A tryptophan sits in a loop of subtilisin inhibitor 1 from Solanoideae, at a site where nonpolar side chains lie among charged groups and open stretches of backbone. This protein is the target of a helical minibinder of 68 residues. Every structure and change in binding described here is a computational prediction rather than an observation.

Target: MESEKCQCSQYQQYKYNEKSPKTWPELVGLLGDEAAKVIQAEIPNLQIIQIIHPPWALTQDLRDSRVRILVDRFNRVSMPPSIG

Starting binder: GPPSPEERREAERLARRLRFRGEEARAFVDFLLSDGIAGLIYQFRKFYRLSRDAEEVRRSFREMAAAQ

Folding the sequences together gives this model.
Amino acid sequence: MESEKCQCSQYQQYKYNEKSPKTWPELVGLLGDEAAKVIQAEIPNLQIIQIIHPPWALTQDLRDSRVRILVDRFNRVSMPPSIG
Amino acid sequence: GPPSPEERREAERLARRLRFRGEEARAFVDFLLSDGIAGLIYQFRKFYRLSRDAEEVRRSFREMAAAQ
């Protein structure tokens, strides 16, 4: 299946691609709250943003309108966030 | 509970794929198994799958370990 590129629209529809979900490698090192603001601004209708602190207990489910942001004990993003 | 032999083997396989060596490989495996929660193996496997960059993954581990 083909990936889709969206130009600006009032209600952008993010199409989840399980093989290539959106990631944010540039946010590594930011405070978790700062990273969450960047992600929400980029995808205004994203339903769930979670900041996950150690010990990083994570369910193994997949959600196409969620981003989980893993932070270290100093609340800095530890790895690239991604949709899922 | 203690990690199963299968979980340890999966962590060791991931350490090889990420090209950790020697003592650092052992540290990475112990880190993946440290919380009694299977989530870290999954997260680092996903991270490598999406980035395709073992050095970036290794760097992330080193920073996470130093921050503990």

At the outset, binder Phe31, Leu40 and Met64 gather around that tryptophan, target Trp56. Binder Gln43, Phe44, Phe47 and Met64 meet target Met79, while binder Leu50 rests on target Pro21 and Thr23. Each candidate is made from, and compared with, the best design so far, called the parent.

For the Phe44→Val variant, binding probably deteriorates sharply. In the parent, this ring on helix 3 lies against target Met79; with valine, the binder cannot be placed reliably. Aromatic rings pair well with methionine, and the short, branched replacement may fail to reach it.

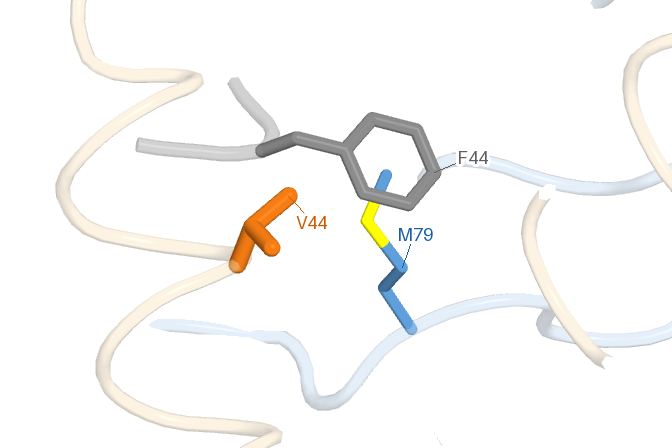
Phe44→Val beside target Met79, with the old side chain gray, the new one orange and target residues blue. In every panel, a dashed line is a polar contact in that particular model; only those that persist from model to model count as bonds in the text.

According to the structural model, Leu40→Tyr greatly decreases binding. The leucine, also on helix 3, nestles against target Trp56, and the variant has no dependable bound arrangement. A longer, rigid side chain with a polar tip may not fit the space beside the indole.

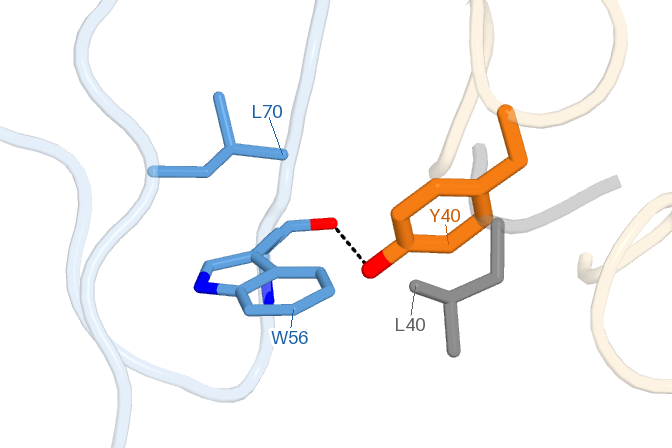
Leu40→Tyr with target Trp56 and Leu70.

With Glu56→Phe, the binder is predicted to grip the target far worse. This glutamate on binder helix 4 only grazes target Pro80, yet its replacement leaves the complex uncertain. So faint a contact does not explain the loss.

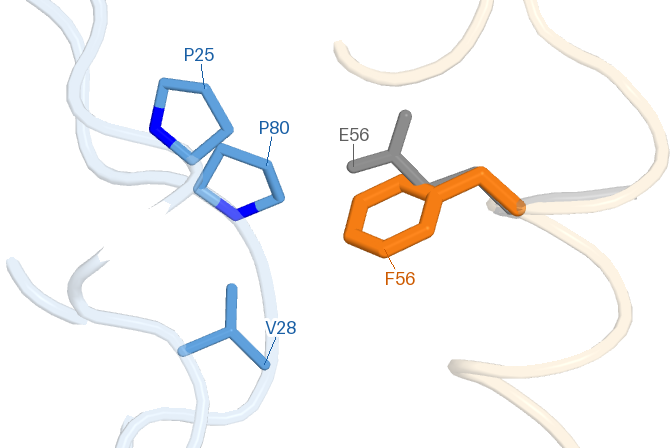
Glu56→Phe, laid onto the parent's pose, near target Pro25, Val28 and Pro80.

The computed effect of Glu56→Asp is strongly unfavorable. Aspartate keeps the charge and is just one methylene shorter, but again no trustworthy complex emerges. Charge alone seems insufficient here, although the marginal contact with target Pro80 does not reveal what glutamate supplies.

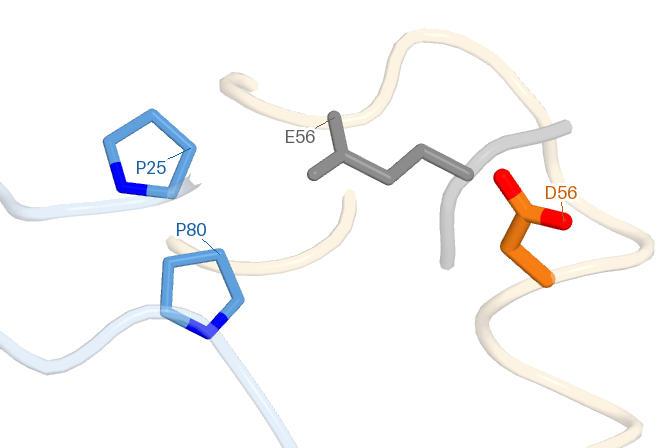
Glu56→Asp near target Pro25 and Pro80.

For the Lys46→Phe candidate, binding probably falls steeply. The lysine reaches from helix 3 to form a hydrogen bond with target Ser82. A phenyl ring cannot make that bond, which may be why the variant finds no well-defined position on the target.

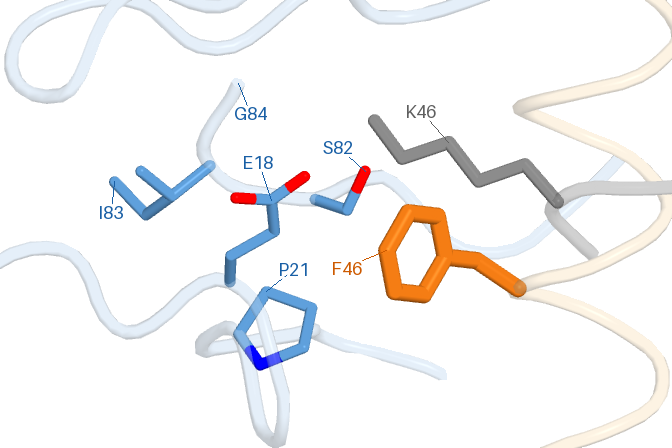
Lys46→Phe among target Glu18, Pro21, Ser82, Ile83 and Gly84.

In the model, Ile37→Gly together with Leu50→Asn greatly decreases binding. The parent's loop isoleucine touches target Pro55 and Ala57, and its helix 3 leucine covers target Pro21 and Thr23. Both swaps remove nonpolar surface, and the binder's placement becomes unreliable, but neither can be blamed separately.

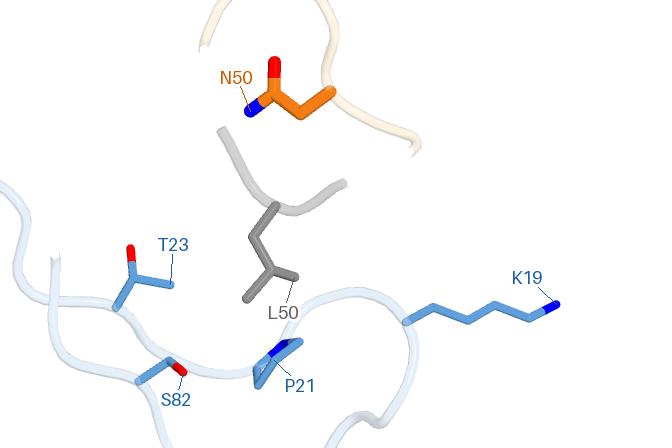
Leu50→Asn, laid onto the parent's pose, with target Lys19, Pro21, Thr23 and Ser82.

With Gln43→Glu, the binder is expected to grip the target better. The glutamine on helix 3 lies against target Leu58, Leu70 and Met79. Glutamate retains the Leu58 contact and forms a salt bridge with target Arg68, so the gain plausibly comes from adding a complementary charge with little change of shape.

Nearby, binder Ala38 settles against target Ala57 and makes backbone hydrogen bonds with target Trp56 and Leu58. Binder Ser60 loses its bond to the backbone of target Ser78, and binder Ala67 leaves target Phe74. This candidate becomes the parent.

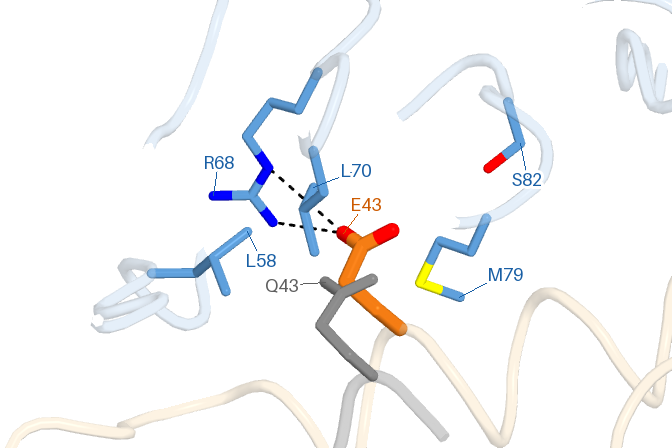
Gln43→Glu with target Leu58, Arg68, Leu70, Met79 and Ser82.

The predicted effect of Tyr42→Gln with Leu50→Gln is favorable. On helix 3, Gln42 keeps the tyrosine's contact with target Gln60 and adds target Leu62, while Gln50 holds target Thr23 but gives up Pro21. The binder shifts: its Glu10 hydrogen-bonds to target Gln60, its Ile37 meets target Ala57 and Leu58, and its Ala38 loses the backbone pairing. This comparison cannot divide the credit, and both swaps pass into the new parent.

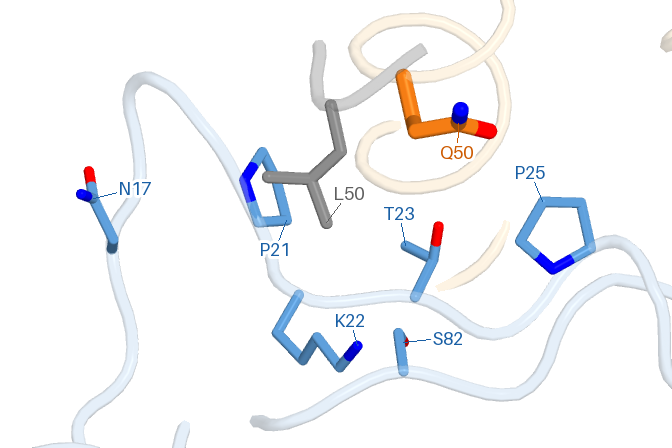
Leu50→Gln with nearby target residues, including Pro21, Lys22 and Thr23.

For the Gln50→Lys variant, binding probably deteriorates a great deal. Lysine still touches target Thr23, but contacts fail elsewhere: binder Glu10 parts from target Gln60, binder Gly39 loses a backbone hydrogen bond to target Leu58, and binder Arg49 leaves target Pro21. A positive charge next to Arg49 may disturb how the helix sits. The parent keeps glutamine.

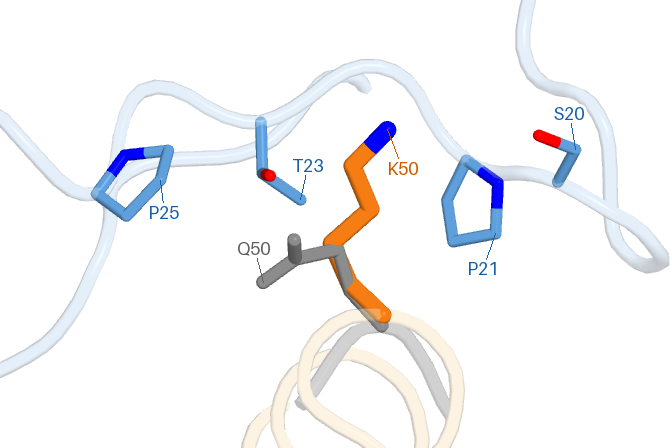
Gln50→Lys beside target Ser20, Pro21, Thr23 and Pro25.

According to the model, Leu40→Lys severely weakens binding. Lysine maintains contact with target Trp56 and even hydrogen-bonds to the backbone of target Pro55. Other contacts rearrange, with binder Phe44 reaching Trp56 while binder Ile37 leaves target Ala57 and Leu58 and the Glu10 bond disappears. The new hydrogen bond probably cannot repay the cost of putting a charge in nonpolar surroundings.

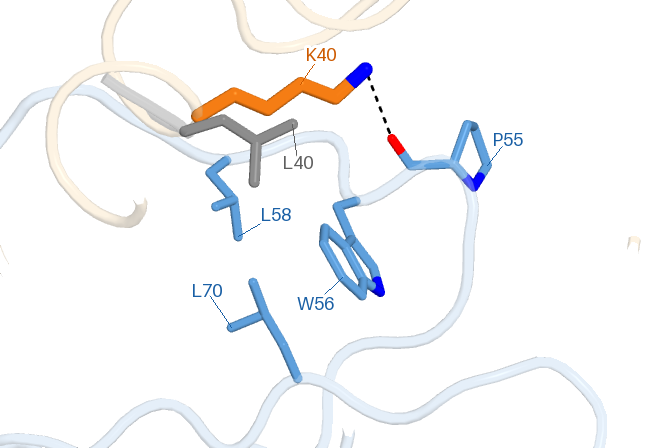
Leu40→Lys with target Pro55, Trp56, Leu58 and Leu70.

With Glu43→Phe, the binder's predicted grip is far worse. The swap removes the carboxylate that pairs with target Arg68, and no credible bound arrangement remains. Although target Leu58 offers a nonpolar neighbor, a bulky ring appears to be a poor exchange for the salt bridge.

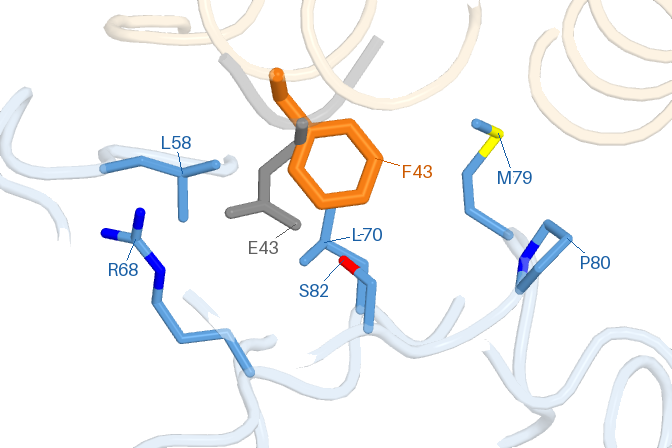
Glu43→Phe amid target residues including Leu58, Arg68, Leu70 and Met79.

The modelled effect of Gln50→Leu is favorable for binding. The restored leucine spans target Pro21 and Thr23, where glutamine reaches only the latter, and its hydrocarbon presumably suits the proline ring and threonine methyl. Binder Ala38 regains its backbone pairing, while the Glu10 bond and the contacts of Ile37 with target Ala57 and Leu58 lapse.

This candidate becomes the parent. It differs from the earlier Gln43→Glu parent only by Tyr42→Gln, which suggests that position 42 supplies the benefit in the earlier double swap.

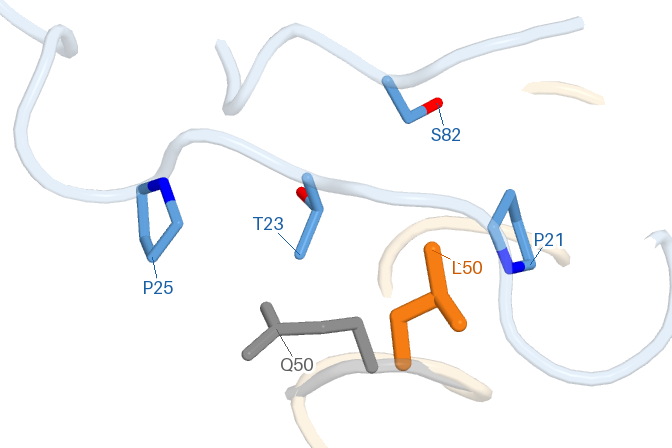
Gln50→Leu with target Pro21, Thr23, Pro25 and Ser82.

For the candidate combining Glu12→Arg and Gln42→Phe, binding probably declines sharply. Position 12, on helix 1, has no lasting target contact in either form. Phe42 spreads across target Gln60, Asp61 and Leu62, whereas this parent's glutamine merely brushes Gln60. However, binder Ala38 loses its hydrogen bond to target Leu58, and binder Ser60 loses the bond to target Ser78 that the parent has recovered. The ring may gain surface at the expense of these bonds, though the charge reversal could also contribute.

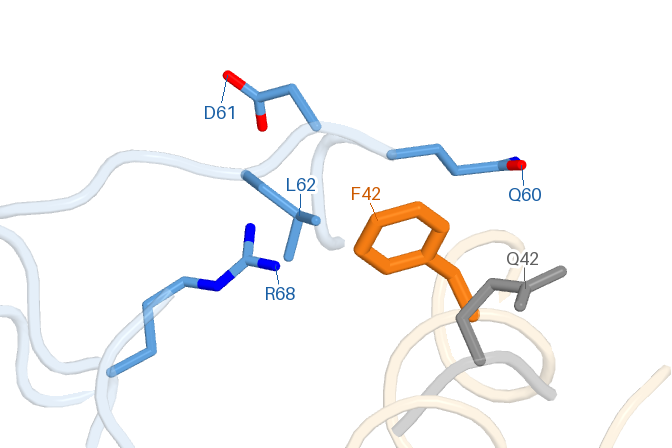
Gln42→Phe with target Gln60, Asp61, Leu62 and Arg68.

The model indicates that Glu43→Tyr with Phe47→Tyr decreases binding. Tyr43 contacts target Leu58 and Leu70 and hydrogen-bonds to the backbone of target Pro80, but the salt bridge is gone. One helical turn along, Tyr47 keeps Pro80 and trades target Met79 for Thr23. On helix 4, binder Ser60 and Met64 lose target Ser78, and Ala67 loses target Asp72. The lost charge pair is a plausible cause, but the two swaps are not tested apart.

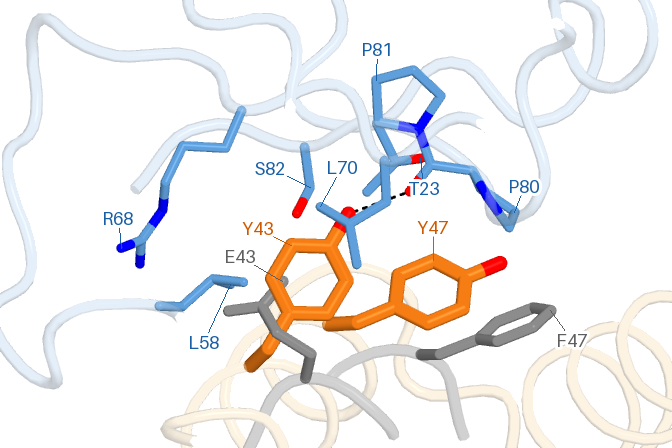
Glu43→Tyr and Phe47→Tyr with target residues including Thr23, Leu58, Arg68, Leu70 and Pro80.

With Ile37→Gly and Glu43→Gln, the binder is expected to hold the target far less well. The parent's isoleucine touches target Pro55 and its glutamate pairs with target Arg68; without them, the binding geometry is uncertain. Glutamine has already fared worse than glutamate at position 43, and glycine may add to the loss by loosening the loop.

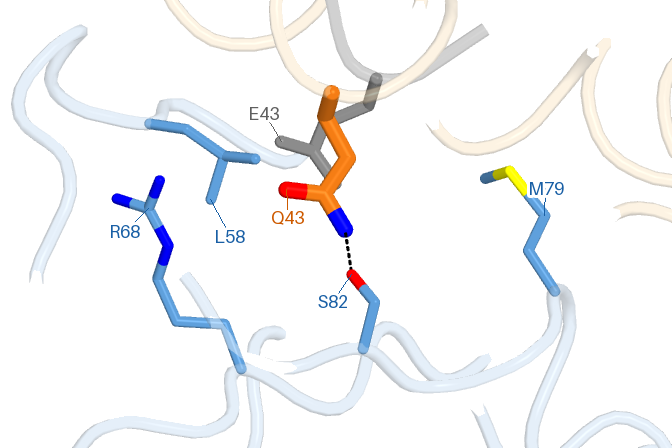
Glu43→Gln with target Leu58, Arg68, Met79 and Ser82.

The computed effect of Asp35→Asn is unfavorable. The aspartate, in a binder loop, makes no persistent target contact, while asparagine leans on target Pro55 and Trp56. Binder Ala38 now touches target Gln60 but loses Ala57 and its backbone bonds to Trp56 and Leu58. The new contacts seem to draw the loop out of register, and the swap is not kept.

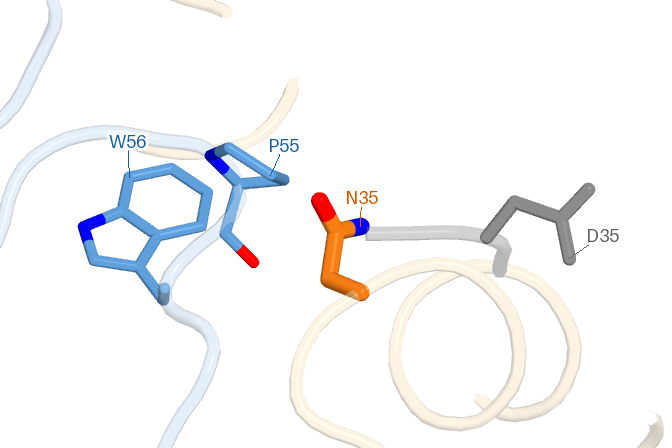
Asp35→Asn beside target Pro55 and Trp56, with the parent laid onto the variant's pose.

The best design overall is the parent produced by Gln50→Leu. Its net changes are Tyr42→Gln and Gln43→Glu, and it is predicted to bind far better than the starting binder, through a confidently modelled interface.

Final binder: GPPSPEERREAERLARRLRFRGEEARAFVDFLLSDGIAGLIQEFRKFYRLSRDAEEVRRSFREMAAAQ

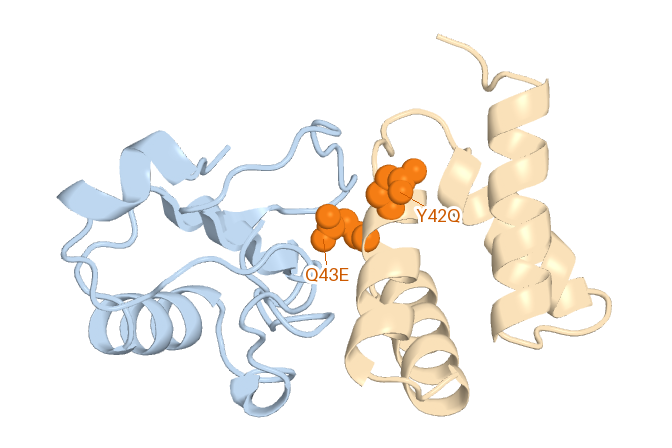
The final complex, with the target pale blue, the binder pale orange and the side chains from Tyr42→Gln and Gln43→Glu as orange spheres.

The predictions favor a binder that surrounds target Trp56 and Met79 with well-fitted nonpolar side chains: Phe31 and Leu40 at the tryptophan, the rings of Phe44 and Phe47 at the methionine, and Met64 spanning both. They favor glutamate at binder position 43 to pair with target Arg68, leucine at 50 to cover target Pro21 and Thr23, and glutamine over tyrosine at 42. Around this core, the preferred design keeps hydrogen bonds from binder Lys46 to target Ser82, and from binder Ala38, Arg49, Ser60 and Ala67 to the target's backbone.

They disfavor tyrosine or lysine at binder position 40, valine at 44, phenylalanine at 43 or 46, lysine at 50 and asparagine at 35. Binder Glu56 is best retained, though its role is unexplained, and glycine at 37 is suspect, though never tried alone. Added contact is no assurance of a predicted gain, particularly when it comes with the loss of the salt bridge or places a charge beside the tryptophan.